The starting design is an antibody Fv that sits across two neighboring patches of a bacterial cyclophilin-like domain-containing protein.

Target: MHSITLLLGGKTLVASLEDNSASRDFLALLPLELELSDYGASEKIADLPKKLSTLDVPSGHSAKVGDLTYYAPWGNLAIFYRDHGYAQGLIPLGRIDTGKELMKFSGKQEIRIEKSGLIESKQLKSHFNKE

Starting design: VH: QVQLVQSGAEVKKPGASVKVSCKASGYTFTNYLINWMRQAPGQGLEWMGWIAPRKGGTKYADKFQGRVTFTLDTSISTAYMELSRLRSDDTAVYYCARPWGADPSLAYWGQGTLVTVSS VL: DVVMTQSPLSLPVTLGQPASISCRSSQSLLDNRGKIILHWYLQKPGQSPQLLIYKGSNRASGVPDRFSGSGSGTDFTLKISRVEAEDVGVYYCMQTLRDPNTFGQGTKLEIK

Modelled complex:
Amino acid sequence: MHSITLLLGGKTLVASLEDNSASRDFLALLPLELELSDYGASEKIADLPKKLSTLDVPSGHSAKVGDLTYYAPWGNLAIFYRDHGYAQGLIPLGRIDTGKELMKFSGKQEIRIEKSGLIESKQLKSHFNKE
Amino acid sequence: QVQLVQSGAEVKKPGASVKVSCKASGYTFTNYLINWMRQAPGQGLEWMGWIAPRKGGTKYADKFQGRVTFTLDTSISTAYMELSRLRSDDTAVYYCARPWGADPSLAYWGQGTLVTVSS
Amino acid sequence: DVVMTQSPLSLPVTLGQPASISCRSSQSLLDNRGKIILHWYLQKPGQSPQLLIYKGSNRASGVPDRFSGSGSGTDFTLKISRVEAEDVGVYYCMQTLRDPNTFGQGTKLEIK
């Protein structure tokens, strides 16, 4: 399991990757700069530069808000901002942990995706004490 | 109305290849996966994999990996299944099918294509 | 591979009587949202399979309401409340949660 950072229009989202063959291939492609656009009313998509492995992955997935996924039939990243029913060939990569509401933008937008440092250990709340 | 019409029956010798066609009509061909199944005489159904007409993505069941190839001719809304190095236990009726939508509930099936492999 | 086991394999039924077909999977067929990813098909004599029930309990278009599906993670049932002559054929369950997708062996329903 790895933490990644999504940079969208000067704003930062934090996500966690699952540990499967597709997510490992995705992590190996980072950093990526992609152009996100809507597909339907539930997801933002962008083509990936390489196909990801589908060994040892589910046949499909029922997306939830904040899911990071790979749609194997078309070879694209799909990031969900609404729930979607079970889709054959949809492969879970991970989830957005913070900032998923930012995915509801209109139109096309550039995103940069990169590996995070050690900041995922800070999922614990900041101390409200002091200062 | 949605239709999937398959090519006619084939008789092949062991070691040969067969290519079955599946012509789609009544819908936008590139919007739905095409699944392939087979059914040996007197036996149950077996899933072979799928192909995505829009981008040509494929998934093959491990049993057929290396022997089966799915291809497309989108200009005539047709999917193809080619099975190579045929054996007698490849004798079966081969089906193409399309789901309702993104989920794999296979609502529309071709009429089937009998492939007989005999020496 | 997920093994799908149907019972009975042969089902003689008197017209107008109920029928029940069982399907058991070797692994849970619940997806990540707890939805059943199992489907039922009928193959009438000389025909291609036709979809009856999808995702556990949803009837496909045109399927009479005497057909119903139910189940939980690994145990699934197709019920016919009153068998009619047109119901003759082989019934298959299919899972599509794991690759390879797999079918049960089939249950042949006959009128006795």

Numbering is sequential along each chain, and residues without a heavy-chain or light-chain label belong to the target. CDR-H2 covers P73 and W74 and reaches D47, while CDR-L1 lies along H61, S62 and K64 and reaches D83. CDR-H3 and CDR-L3 meet around the loop carrying Y86, A87 and Q88. All structures and outcomes here come from computed predictions, not from measurements. Each round is compared with the baseline, the best design up to that point.

In round 1, heavy-chain W50Y ranks higher and becomes the baseline. The smaller ring in CDR-H2 still rests on P73 and Q88 but gives up A72. Tyrosine may fit beside the proline more comfortably, though the contacts alone do not explain the gain.

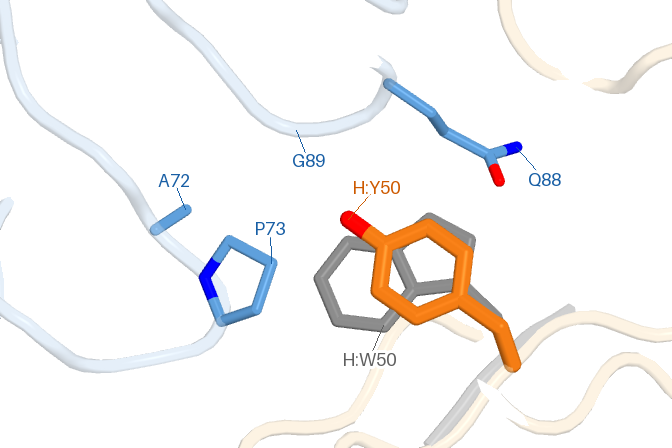
Heavy-chain W50Y, with the old side chain in gray, the new one in orange and target residues A72, P73, Q88 and G89 in blue. Only one of the repeated predictions is pictured each time, with dashes for its possible hydrogen bonds; the discussion ignores those that don't recur across predictions.

Round 2, heavy-chain A102F + light-chain D99Y, is expected to enhance affinity, and both mutations are kept. In CDR-H3, phenylalanine loses alanine's backbone hydrogen bond with Q88 but reaches beyond A87 to Y39, Y71, W74 and H84, an aromatic cluster that plausibly suits a ring. In CDR-L3, tyrosine stays against S59, bonds to it through the backbone and adds contact with Q88. Either change could carry the gain.

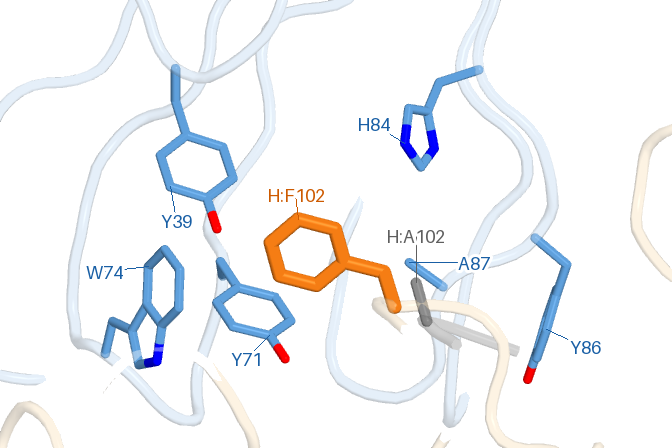
Heavy-chain A102F among target residues Y39, Y71, W74, H84 and A87.

Light-chain R33Y, in round 3, is predicted to bind worse and is dropped. Tyrosine keeps this CDR-L1 position against S62 and K64, but loses the salt bridge to D83 and a hydrogen bond to the A63 backbone. Packing alone seems a poor substitute for those polar links.

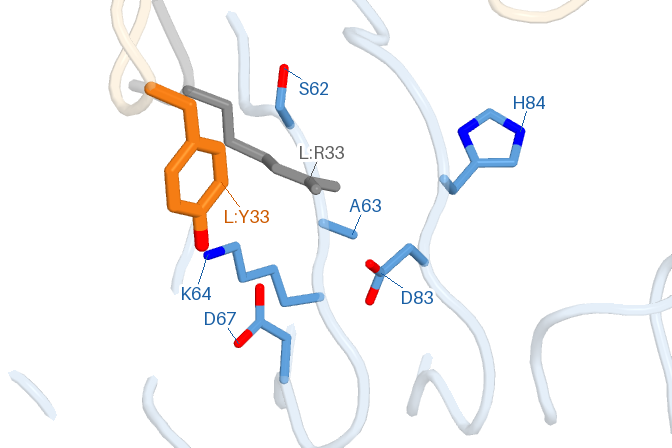
Light-chain R33Y beside target residues S62, A63, K64 and D83.

In round 4, heavy-chain T30S + light-chain N32Q ranks far lower, leaving the baseline unchanged. The CDR-H1 position only grazes W74 either way. In CDR-L1, glutamine still bonds to H61 but loses asparagine's packing on H61 and S62 and its bond to the S62 backbone. The longer amide is the likelier cause, although it is not tested alone.

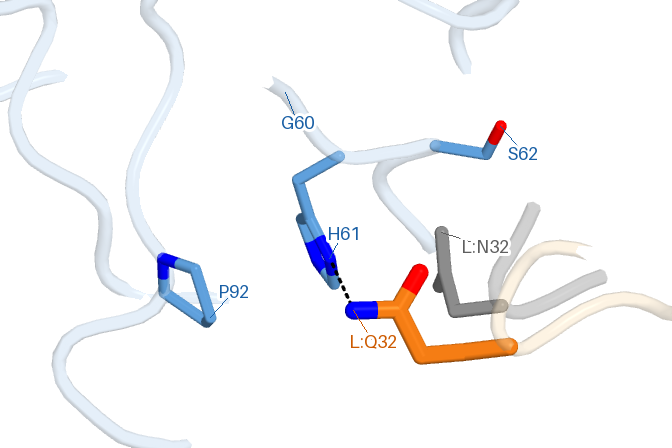
Light-chain N32Q with target residues G60, H61 and S62.

Round 5 brings light-chain I37T + L97V, which is expected to reduce affinity and is set aside. Threonine in CDR-L1 still touches Y86. Valine in CDR-L3 loses both leucine's packing and its backbone hydrogen bond to Y86, bonding to the S59 backbone instead. The Y86 ring may need the cover of larger hydrophobic side chains.

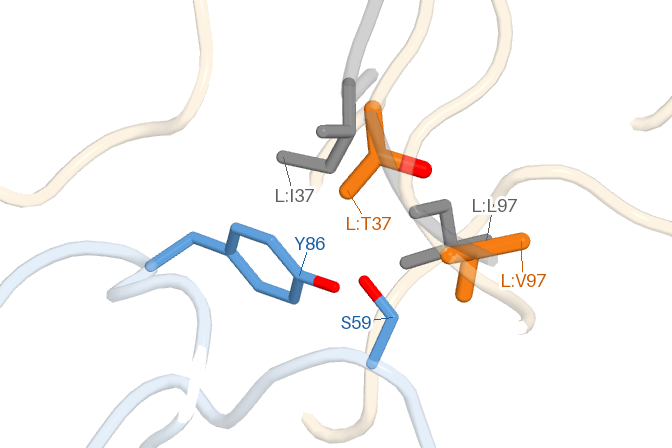
Light-chain I37T + L97V with target residues S59 and Y86.

Heavy-chain K55R + light-chain R98S is predicted to bind better in round 6 and joins the baseline. In CDR-H2, arginine keeps lysine's salt bridge to D47 and adds hydrogen bonds to the L48 and W74 backbones, as a guanidinium group with several donors can. Heavy-chain R54 now pairs with D47 too. The CDR-L3 position remains marginal to S59 and Q88, so the contacts point to the heavy-chain mutation without isolating it.

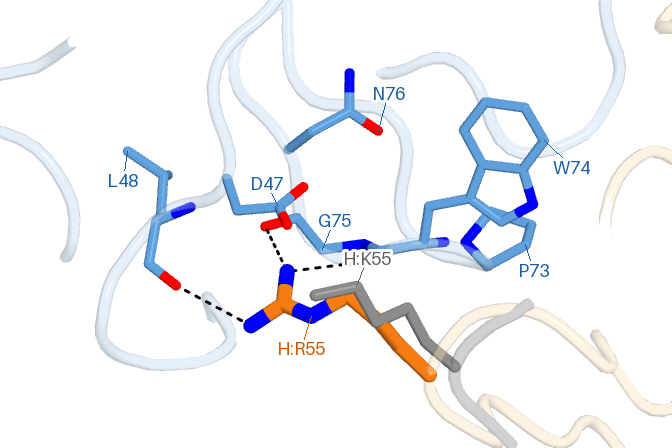
Heavy-chain K55R near target residues D47, L48, W74 and G75.

Round 7, heavy-chain Y50W + F102R, ranks lower and is not kept. Tryptophan sits on P73 as tyrosine does. Arginine holds Y39, Y71 and A87 and trades W74 and H84 for a salt bridge with E43. Because the pair undoes round 1, the loss need not come from the arginine.

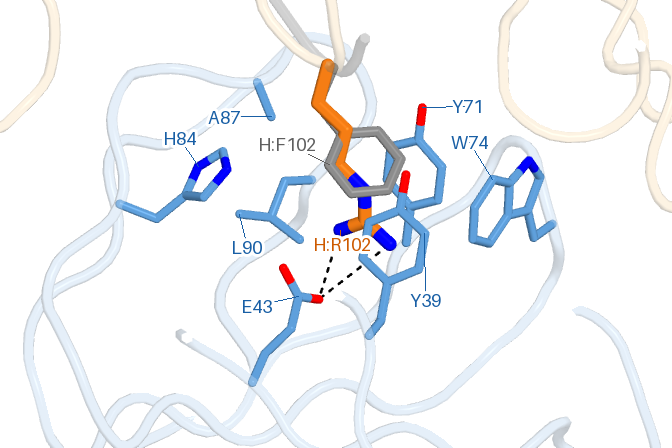
Heavy-chain F102R among target residues Y39, E43, Y71, W74 and H84.

In round 8, heavy-chain Y50W + light-chain T96N is predicted to bind worse, so the baseline stands. Both positions keep their contacts, with P73 and Q88 respectively, but heavy-chain F102 comes off A87 and heavy-chain P104 comes off Q88. Tryptophan is again a suspect, though asparagine may also disturb the nearby CDR-H3.

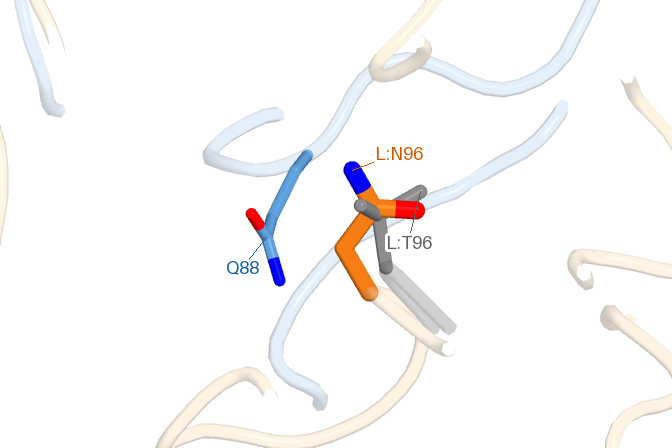
Light-chain T96N next to target residue Q88.

Round 9, heavy-chain F102R + P104G, ranks higher and is carried forward. Arginine again exchanges W74 and H84 for the E43 salt bridge, and this time its backbone bonds to that of Q88. Glycine gives up proline's packing on Y86 and Q88, while light-chain T96 regains a backbone bond to Y86. Removing the rigid proline may let CDR-H3 settle, but this design also differs from round 7 in retaining heavy-chain Y50.

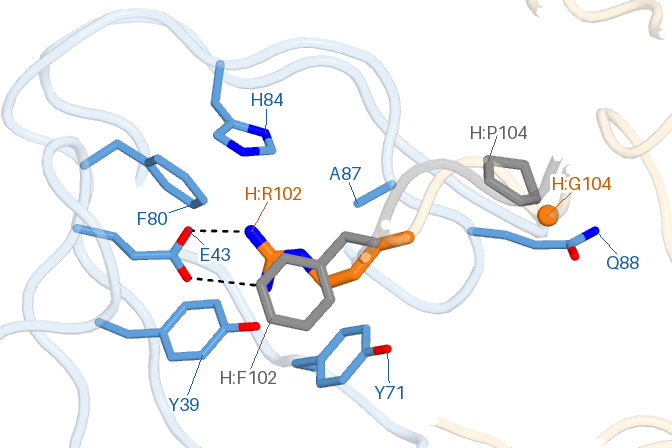
Heavy-chain F102R + P104G with target residues Y39, E43, Y71, A87 and Q88.

Heavy-chain G104T + light-chain N101Q, in round 10, is expected to reduce affinity sharply and is discarded. Both larger side chains press against Q88 and hydrogen-bond to it. However, the backbone bonds from heavy-chain R102 to Q88 and from light-chain T96 to Y86 disappear, which suggests crowding around this target loop.

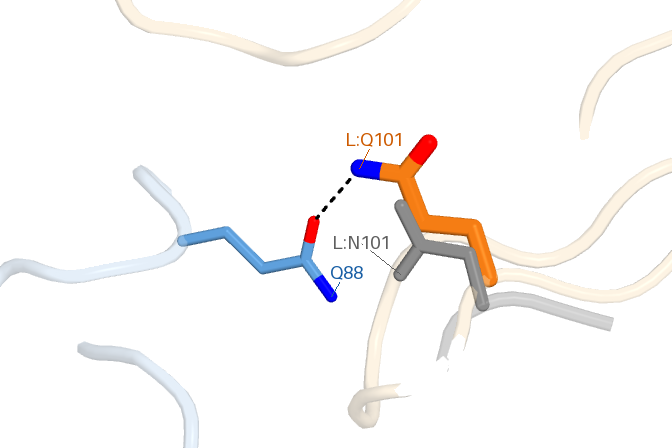
Light-chain N101Q beside target residue Q88.

In round 11, heavy-chain G57F + light-chain R33D ranks about level with the baseline and is not adopted. Phenylalanine in CDR-H2 lies against K51, P73, W74 and G75, where glycine makes little contact. Aspartate swaps the D83 salt bridge for one with K64. The target offers both charges here, so either pairing may serve, or one mutation may offset the other.

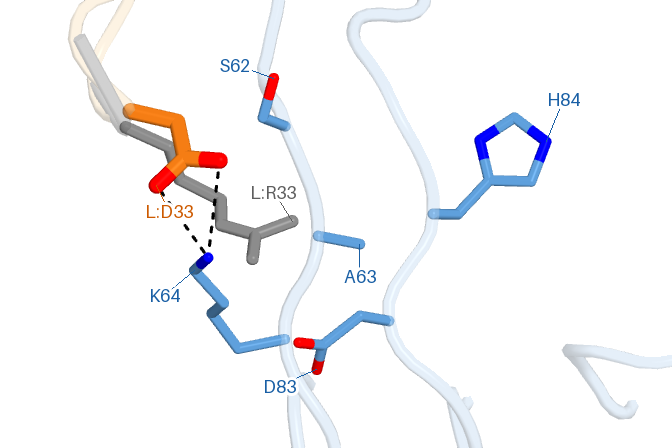
Light-chain R33D near target residues S62, K64 and D83.

Round 12, light-chain R33L + T96R, is predicted to bind far worse and is dropped. Leucine stays on S62 and K64 but cannot form a salt bridge. Arginine in CDR-L3 loses threonine's backbone bonds to Y86 and Q88, and heavy-chain R102 loses its bond to Q88. Lost charge pairing and added bulk may both contribute.

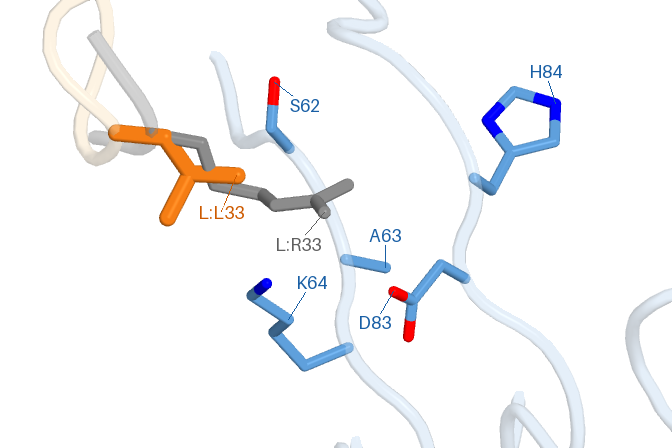
Light-chain R33L with target residues S62, K64 and D83.

With heavy-chain R102P + light-chain N101Q, round 13 ranks far lower, and neither is kept. Proline preserves the backbone bond with Q88 and touches H84 and A87, but gives up Y39, Y71 and the E43 salt bridge, a plausible source of the loss. Glutamine keeps asparagine's hydrogen bond to Q88 and adds packing, as in round 10, and may share the blame.

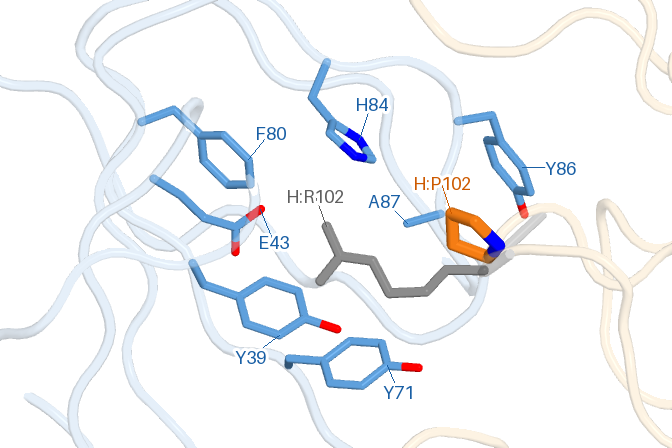
Heavy-chain R102P among target residues Y39, E43, Y71, H84 and A87.

Heavy-chain R54D, in round 14, is expected to reduce affinity, and the arginine stays. Aspartate loses the salt bridge to D47 and most of the contact with W74. Neighboring binder residues pick up W74, apparently too little to compensate for placing an acid near an acid.

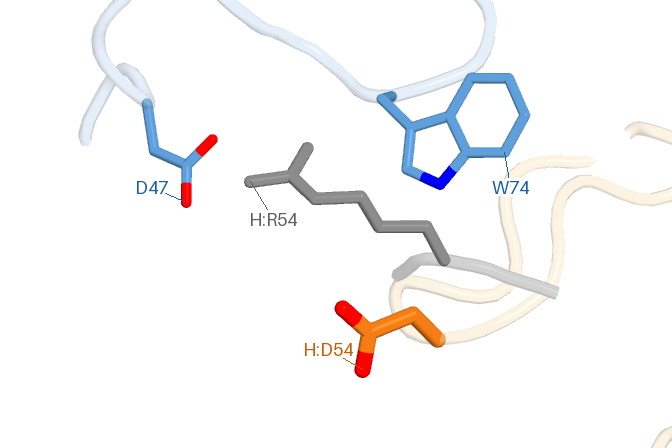
Heavy-chain R54D with target residues D47 and W74.

In round 15, heavy-chain G104D + light-chain N101R is predicted to bind much worse and is set aside. Aspartate gains a hydrogen bond to the Q88 backbone, and arginine bonds to Q88 as asparagine does. Yet the same backbone bonds vanish as in round 10, and heavy-chain L33 leaves P73. Again, room around Q88 appears limited.

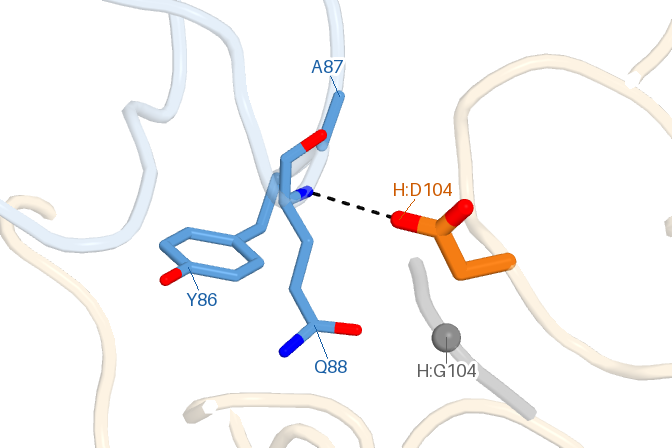
Heavy-chain G104D beside target residues Y86, A87 and Q88.

Round 16, heavy-chain R102P + light-chain Y99F, ranks lower and leaves the baseline in place. Phenylalanine reproduces tyrosine's contacts with S59 and Q88. Proline once more loses Y39, Y71 and E43, making the missing arginine the more likely explanation.

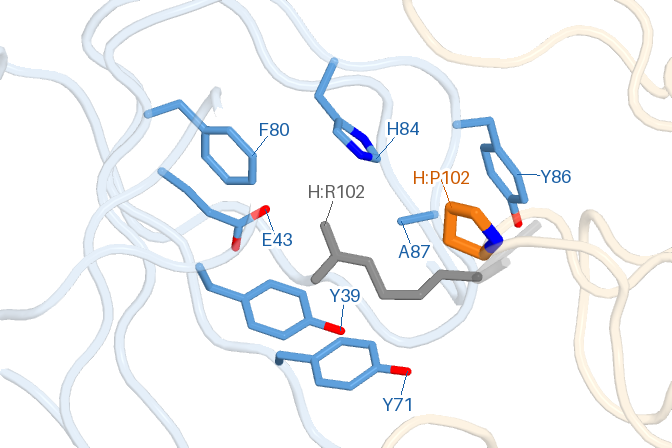
Heavy-chain R102P with target residues Y39, E43, Y71 and A87.

In round 17, heavy-chain Y50F + R55L is expected to reduce affinity greatly and is not kept. Phenylalanine still covers P73. Leucine touches K50 and G75 and makes a backbone bond with W74, but forfeits the D47 salt bridge and the bonds to the L48 and G75 backbones. Losing that polar network probably dominates, though the missing hydroxyl is not tested separately.

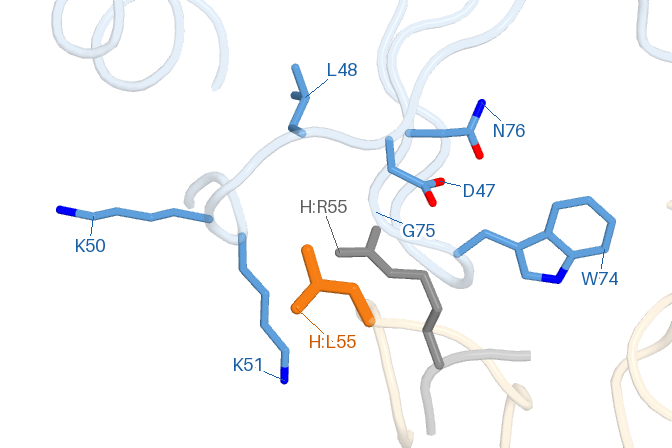
Heavy-chain R55L near target residues D47, L48, K50, W74 and G75.

The best design overall is the baseline from round 9, which ranks far higher than the start and has a confidently predicted interface. It carries heavy-chain W50Y + K55R + A102R + P104G and light-chain R98S + D99Y.

Final design: VH: QVQLVQSGAEVKKPGASVKVSCKASGYTFTNYLINWMRQAPGQGLEWMGYIAPRRGGTKYADKFQGRVTFTLDTSISTAYMELSRLRSDDTAVYYCARPWGRDGSLAYWGQGTLVTVSS VL: DVVMTQSPLSLPVTLGQPASISCRSSQSLLDNRGKIILHWYLQKPGQSPQLLIYKGSNRASGVPDRFSGSGSGTDFTLKISRVEAEDVGVYYCMQTLSYPNTFGQGTKLEIK

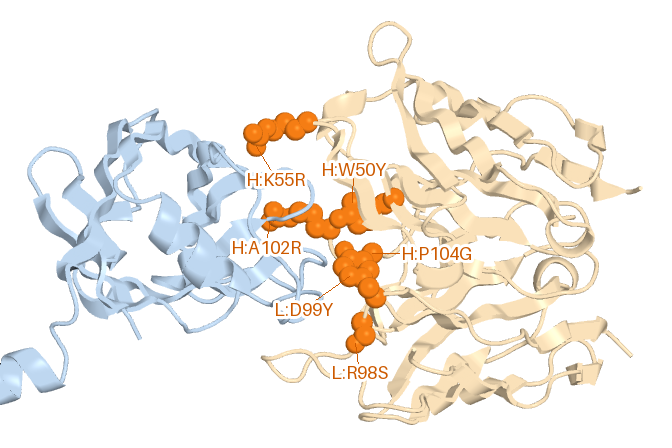
The whole final complex, with the target in pale blue, the binder in pale orange and side chains that differ from the start as orange spheres.

Against this target, the predictions favor arginines facing its acidic residues: heavy-chain R54 and R55 at D47, heavy-chain R102 at E43 and light-chain R33 at D83. Their reach appears useful along with their charge, since heavy-chain R55 also bonds to the target backbone and heavy-chain R102 lies against Y39 and Y71. On P73, they favor tyrosine over tryptophan at heavy-chain position 50.

The remaining preferences come from paired mutations and are less certain. They are hydrophobic light-chain I37 and L97 on Y86, the short amide of light-chain N32 at H61 and S62, and an aromatic ring at light-chain position 99 against S59 and Q88. Around Q88, the higher-ranked designs keep compact residues, namely heavy-chain G104 and light-chain T96 and N101. The predictions argue against replacing the salt-bridging arginines with neutral residues, placing an acid opposite D47, or enlarging the compact residues around Q88, where new side-chain contacts often come at the cost of backbone hydrogen bonds.